Designing a minibinder for a Sphingobacterium PrcB C-terminal domain-containing protein

The target was a PrcB C-terminal domain-containing protein from Sphingobacterium: MIKRIFLFTLSAGLLAVSCQSNTNQNNNSTNTSDTSENVLSEKIPDIPFTEAERYFVKNTYNNSKTEELKITSQEEFDRIFGMAAVMGEDGTPTSIDFAKVYVLAVIGTVTDTATTISASSLKQVGDHLVLDYIVKEEGKQSFTVHPVLLVLVDKQYQGEVRFNKQS

The starting binder was: SGIFELFDPDGNSFILNPPGSKSNTTFRVDDSVRDPKDLRKIIRELKKALPYAEGERKEKVEYFIKMFEKILAEV

Co-folded model of the target and the binder:
């Protein structure tokens, strides 16, 4: 970063992206469904979820530490995230319909270490939910990233959400 | 690859989501990058996006191609 602040976000390059309010929530992501029924954890119900793709953390959003958020409205979501439509075939942002889902977000800090955040599991534990997630760090690079995980959860699954970093 | 947020020398940003991008990871790249491998990668991603860019977005893509090619020629 030689001599410029990058607090400016220009969305002009992506304004042609049509945000389709698509209700295609994958509520059948119960990947721990039948394969885990013979293990001890099978008594804890898995909640299906979808990881949203092609969103970015706005460069005007500055977090000094990892943030773990439950986001229930478009207005709240839009304050933090922008949409990144692919320039080319296919690859529209995952549709998010806040009438049907809420978002669980894990927002890492800006870093020059290659960093990926992924969901491991979402479980109903009594009257609350537990989202297990993994942070994978690799080597240093010549530019920075703002890592983020976005998990879509059907609103039928209610409760306080606890976030658990597994690594 | 992922999403690129490209900064010009004045700090104005442009979001590049090139064909084949598959993640939410946003790489923030400005005019301080000097590694030829990284420069060639971003130029390649810009060129992949160019056929699909129109109007102001095309002008931005063309601008950043020229900017990074100039830096690459100097390293």
């Amino acid at each position: 970063m030689i001599k410029r602040i990058f607090l400016f976000t220009l969305s002009a390059g992506l304004l042609a992206v049509s945000c389709q309010s698509n209700t295609n929530q994958n509520n059948n992501s119960t990947n721990t469904s039948d394969t885990s029924e013979n293990v001890l954890s099978e008594k804890i119900p898995d909640i299906p979820f979808t990881e949203a793709e092609r969103y970015f953390v706005k460069n005007t959003y500055n977090n000094s530490k990892t943030e773990e958020l439950k986001i229930t409205s478009q207005e709240e979501f839009d304050r933090i995230f922008g949409m990144a439509a692919v320039m080319g075939e296919d690859g529209t942002p995952t549709s998010i319909d806040f009438a049907k889902v809420y978002v669980l977000a894990v927002i890492g800090t800006v870093t020059d270490t290659a960093t990926t955040i992924s969901a491991s599991s979402l479980k109903q534990v009594g009257d609350h939910l537990v989202l297990d997630y993994i942070v994978k760090e690799e080597g240093k690079q010549s530019f920075t990233v703002h890592p983020v995980l976005l998990v879509l959860v059907d609103k039928q699954y209610q409760g306080e959400v606890r976030f658990n970093k597994q690594s | 690859s992922g999403i690129f947020e490209l900064f010009d020398p004045d700090g104005n940003s442009f979001i590049l989501n090139p064909p084949g991008s598959k993640s939410n990871t946003t790489f923030r790249v400005d005019d301080s990058v000097r590694d030829p491998k990284d420069l060639r990668k971003i130029i390649r991603e810009l060129k992949k996006a160019l056929p699909y860019a129109e109007g102001e977005r095309k002008e931005k893509v063309e601008y950043f191609i020229k900017m990074f090619e100039k830096i690459l020629a100097e390293v």

Every structure and binding outcome here was predicted, and none was measured.

Trial 1. The I15->L, P19->K variant was a drop, predicted to bind far worse than the start. The binder's strand residue I15 had rested on target F56, and its loop residue P19 on target M87. The variant could not be placed reliably, so neither substitution could be singled out.

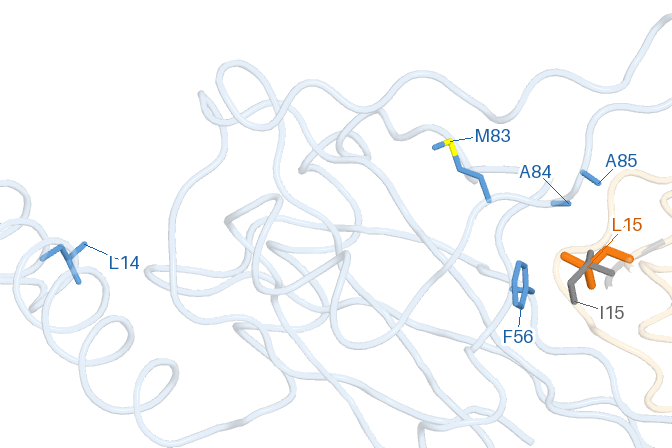
I15->L near target F56 and A84, with the old side chain gray, the new one orange and target residues blue. In every panel, a dashed line is a polar contact in that particular model; some don't hold up in repeat predictions, and the text doesn't count them.

Trial 2. Think of N17->Q with P19->A as a downgrade to predicted binding. N17 had lain along target A84 to V86 and hydrogen-bonded to the backbone of A84 and M87. The longer glutamine kept only a touch on A84, and alanine let go of M87, which probably loosened this binder loop.

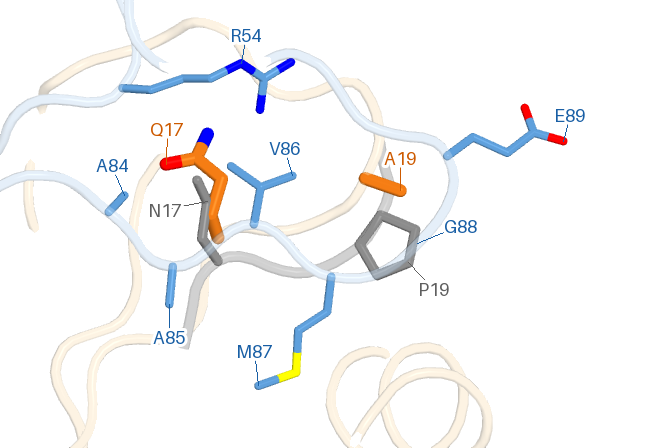
N17->Q and P19->A beside target A84 to E89.

Trial 3. For the E5->D, N24->M variant, predicted affinity held steady, and the start remained the working design. The shorter D5 still hydrogen-bonded to target N59. Methionine gave up the loop residue N24's hydrogen bonds to the backbone of target A52, R54 and Y55, but reached Y55, V148 and L150 as the binder shifted. Nonpolar contact may have offset the lost bonds.

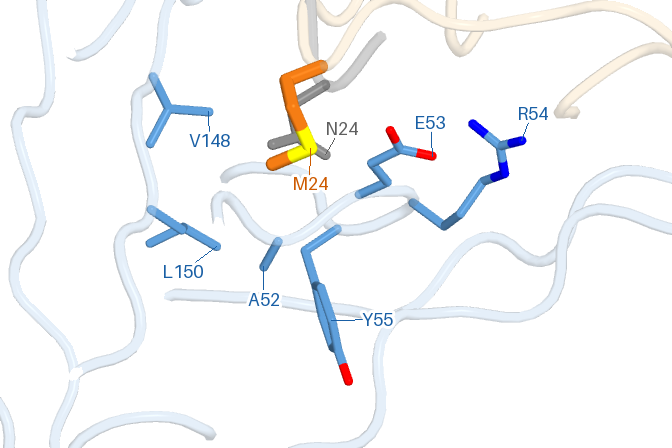
N24->M among target E53, Y55, V148 and L150.

Trial 4. For the F27->L, M67->F variant, binding probably improved by a large margin, and it became the working design. On the binder's third strand, leucine covered target F143 and V145 as phenylalanine had, while binder T25 gained contact with target P147. Position 67, in the second helix, made no lasting target contact either way. The contacts hardly explained so large a gain; a better-seated strand or better internal packing were both possible.

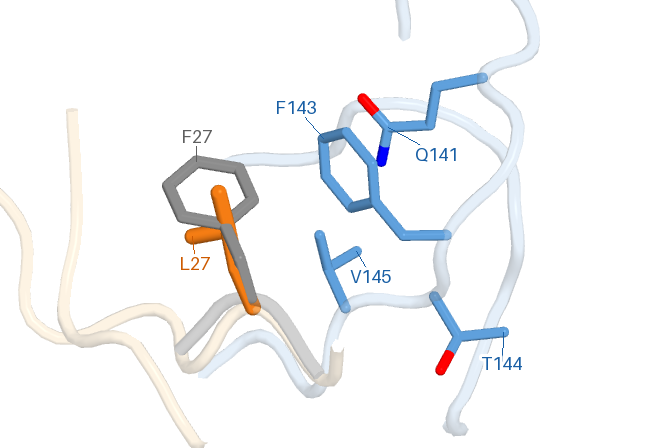
F27->L beside target F143 and V145.

Trial 5. The N24->T, R28->L variant was a drop, with far worse predicted binding and no dependable placement. R28, on the third strand, had paired backbones with target T144, lain against N59 and H146, and hydrogen-bonded to H146. Leucine has no polar side-chain group, and threonine could hardly copy N24's bonding pattern.

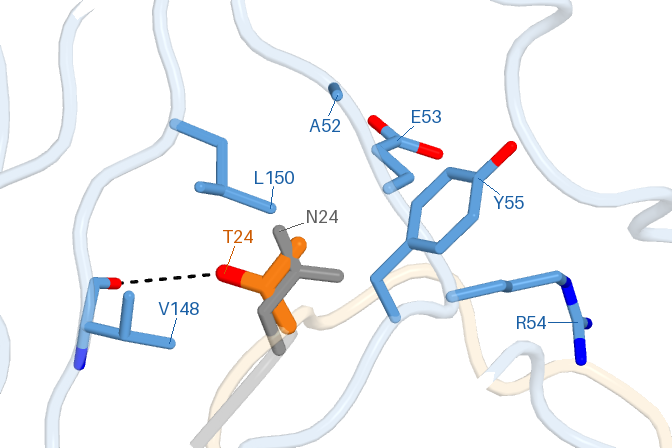
N24->T near target A52, R54 and Y55.

Trial 6. Think of N24->Q with R28->T as a large downgrade to predicted binding. Both replacements were polar, yet the complex was again uncertain. Since position 24 had accepted methionine, I suspected the loss of arginine's reach toward target H146, though no variant isolated it.

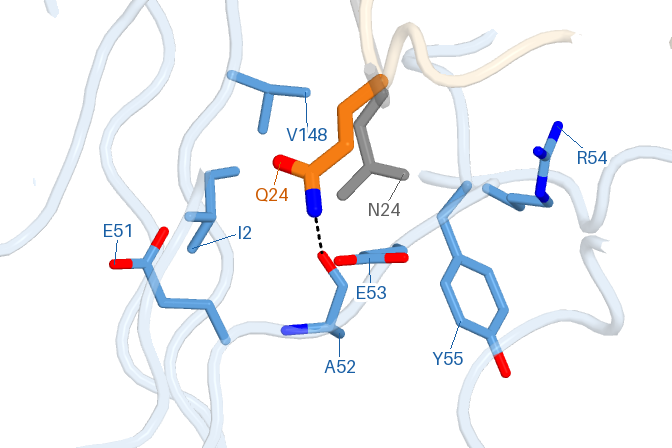
N24->Q near target A52, R54 and Y55.

Trial 7. For the L16->F, P19->I variant, predicted affinity declined sharply. Binder L16, on the second strand, had pressed against target M87, which phenylalanine only grazed. Isoleucine still met M87, but binder N17 lost its backbone bond there. A bulkier strand residue, or the loss of proline's rigidity, may have reshaped the loop.

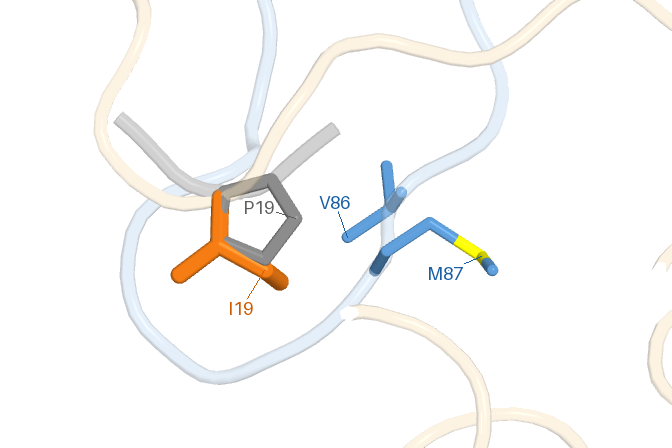
P19->I beside target V86 and M87.

Trial 8. For the G20->N, Y52->G variant, binding probably deteriorated greatly. Binder G20 had only brushed target V86, while Y52, in the first helix, had covered target M87 and G88. Glycine removed that ring and tends to weaken helices, but with no reliable complex the cause stayed open.

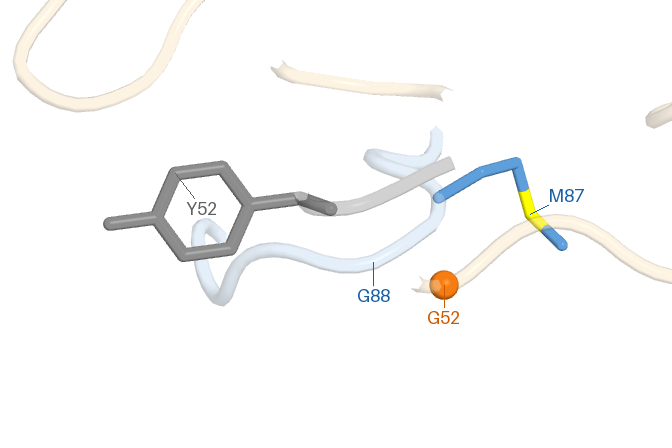
Y52->G near target M87 and G88.

Trial 9. The T26->K, Y52->N variant was a drop, predicted to bind far worse. Lysine reached target F56 and hydrogen-bonded to N59, but the third strand's backbone bond to target H146 disappeared. Asparagine scarcely met target M87, and binder L16 lost it too. New polar bonds apparently did not make up for those losses.

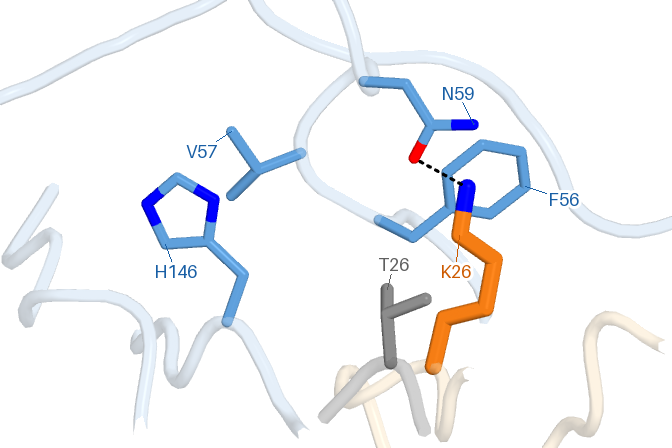
T26->K among target F56, N59 and H146.

Trial 10. Think of T26->V with E54->K as a downgrade to predicted binding. Valine, threonine's nonpolar look-alike, met target F56, but the backbone bond to H146 went, as did binder I3's contact with F56. Binder position 54, in a loop, stayed off the target, although reversing its charge could have mattered indirectly.

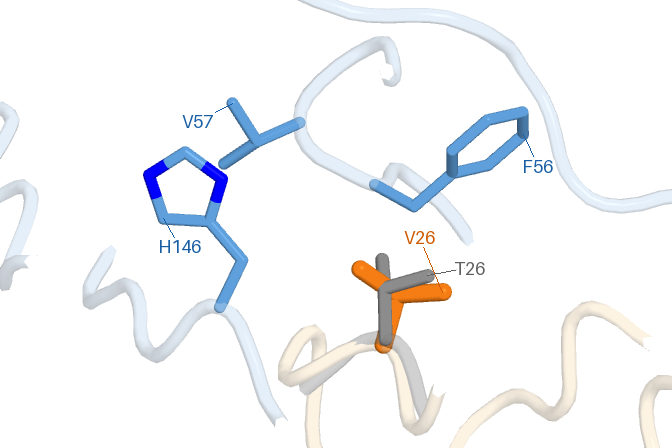
T26->V near target F56 and H146.

Trial 11. For the R28->E, Y52->S variant, predicted affinity declined steeply, and no trustworthy complex emerged. The substitutions reversed the charge beside target N59 and H146 and removed the ring over target M87. Either could have been enough.

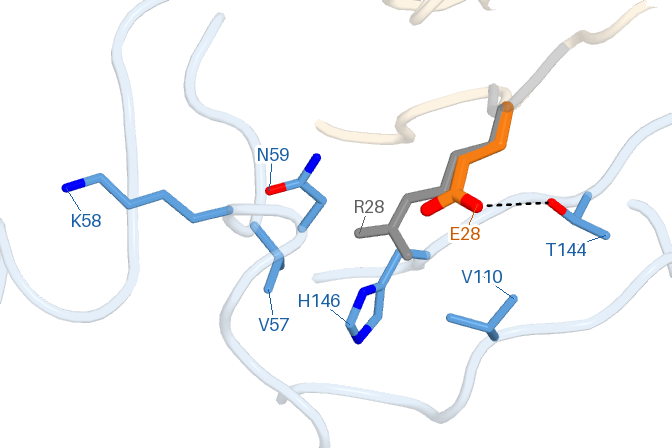
R28->E near target N59, T144 and H146.

Trial 12. For the I15->F, G20->L variant, binding probably deteriorated a great deal. Phenylalanine still lay on target F56, but binder I3 lost that contact, perhaps crowded out. Leucine found no lasting partner, and binder N17 lost its backbone bond to target M87. The loop may have needed glycine's backbone freedom.

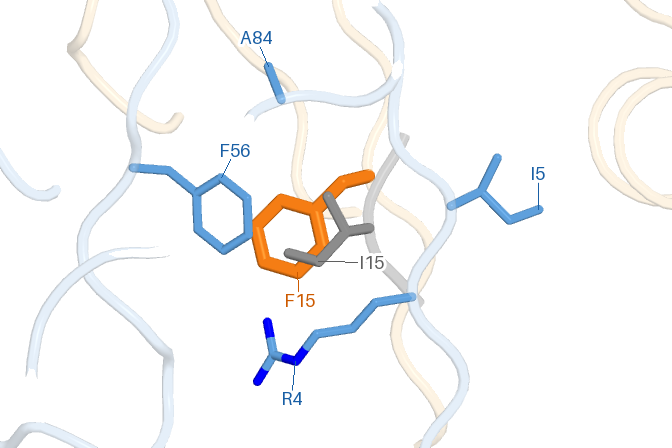
I15->F beside target F56 and A84.

Trial 13. The I3->R, P18->F variant was a drop, with far worse predicted binding. I3, on the first strand, had nestled against target R54, F56 and A84, while P18 had skimmed V86 and M87. Arginine would bring positive charge next to target R54, and phenylalanine would relax the loop, but the predicted complex was too uncertain to confirm either.

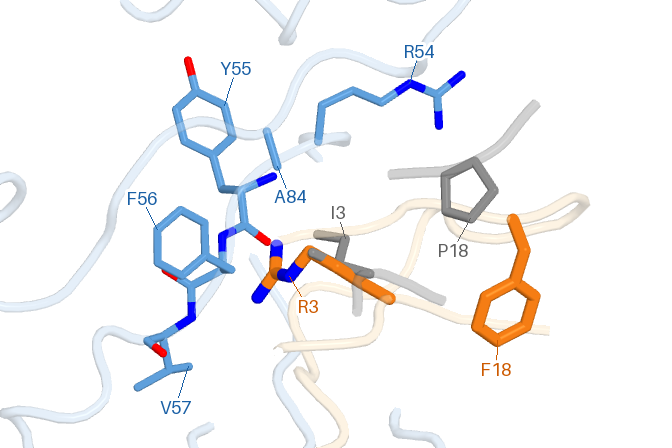
I3->R and P18->F, with the variant laid onto the earlier design's pose, and target R54, F56 and A84 shown.

Trial 14. Think of N17->L with T26->V as a downgrade to predicted binding. Valine lay against target F56 and H146 and this time kept the backbone bond. Leucine touched target R54, A84 and V86 but lost N17's hydrogen bonds to A84 and M87. As with glutamine, those missing bonds seemed the likelier cost.

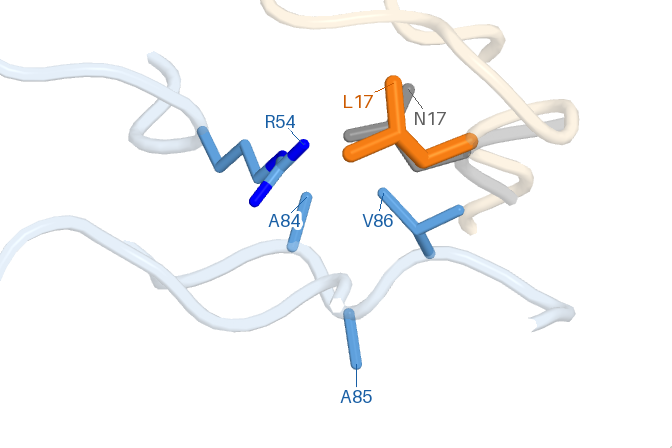
N17->L among target R54, A84 and V86.

Trial 15. For the P19->N, R57->L variant, predicted affinity declined markedly. Asparagine abandoned target M87, whereas leucine, in the second helix, kept it and added target F8. Binder S13 paired with target R4 and F6, near the chain's start, but binder I3, N17 and R28 lost their contacts with target F56, A84 and H146, respectively. The new contacts seemed a poor exchange.

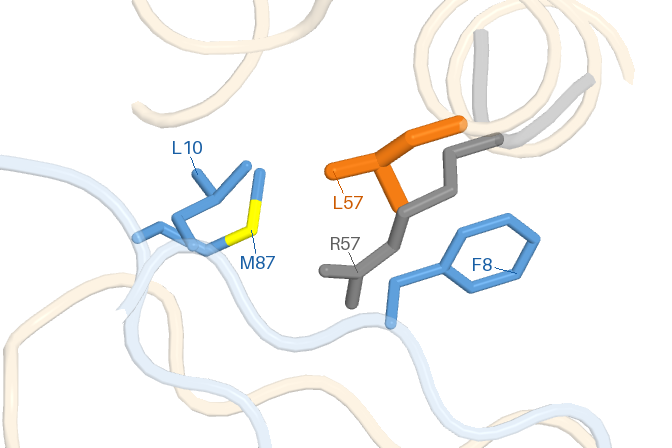
R57->L near target F8, L10 and M87.

Trial 16. For the Y52->N, A53->V variant, binding probably deteriorated substantially. Asparagine still touched target M87 but no longer G88, and valine, in the following loop, only grazed M87, as alanine had. So small a change in contacts explained little, though losing the ring's broad surface may have mattered.

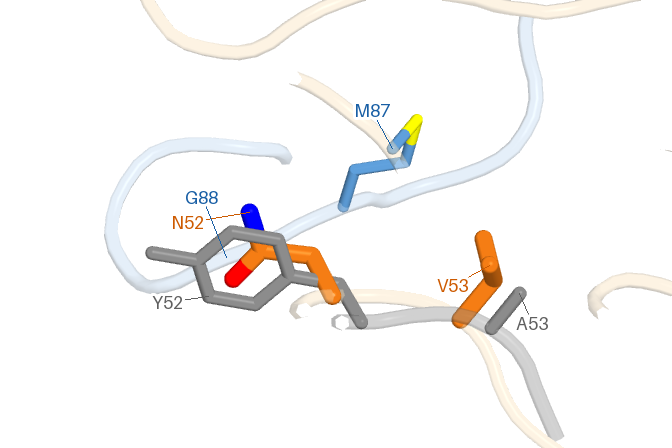
Y52->N and A53->V beside target M87 and G88.

Trial 17. The T26->V, K41->F variant was a keeper, predicted to bind better, and became the working design. Valine added contacts with target F56 and H146 while preserving the backbone bond. In the first helix, K41 had made no lasting target contact, but phenylalanine settled against target F143. That aromatic pairing was a plausible source of the gain, since V26 had appeared in two poorer variants, but neither substitution was tested alone.

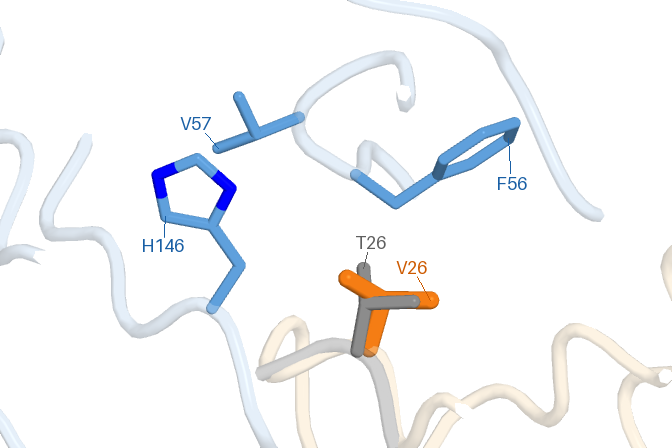
T26->V beside target F56 and H146.

Trial 18. Think of K22->S with Y52->R as a downgrade to predicted binding, so the working design stood. Binder loop position 22 merely traded a glancing contact with target R54 for one with E53. Arginine only brushed the acidic target E89 and D90 and left M87 and G88, while binder A49 and R57 also lost M87. Charge attraction apparently could not replace the nonpolar cover on that methionine.

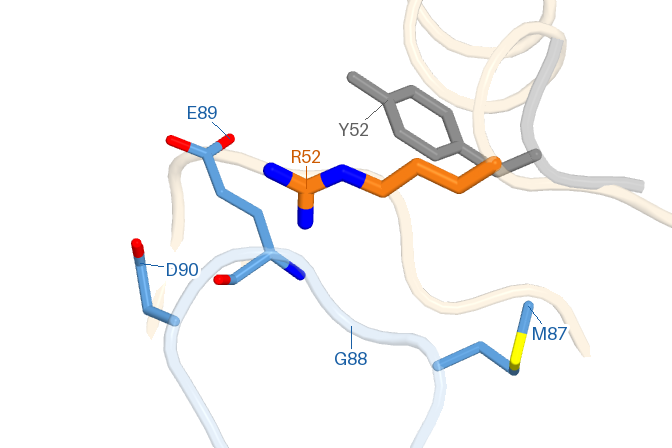
Y52->R near target M87, G88, E89 and D90.

The best design came from trial 17 and carried T26->V, F27->L, K41->F and M67->F. It was predicted to bind far better than the start, with a confidently modelled interface: SGIFELFDPDGNSFILNPPGSKSNTVLRVDDSVRDPKDLRFIIRELKKALPYAEGERKEKVEYFIKFFEKILAEV

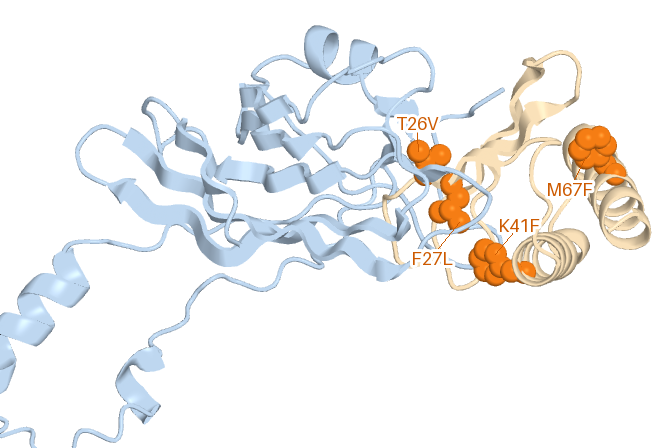
The final complex, with the target pale blue, the binder pale orange and side chains that differ from the start as orange spheres.

So what did this target want? The predictions favored a binder strand paired with the backbone of target T144 and H146, carrying a small branched residue at 26 and the long, polar R28. They favored nonpolar cover for the target's aromatics: binder L27, V29 and F41 on F143, and binder I3, I15 and V26 on F56. Target M87 was best enclosed by binder L16, P19, A49, Y52 and R57, with N17 bonding to the target backbone there. Binder E5 and N24 supplied further hydrogen bonds, though aspartate and methionine were tolerated together in their place.

The predictions argued against replacing R28 or Y52, disturbing the binder loop from N17 to G20, and putting larger rings at 15 or 16 or a charge at 3. Because substitutions always came in pairs, these remained inferences about individual positions.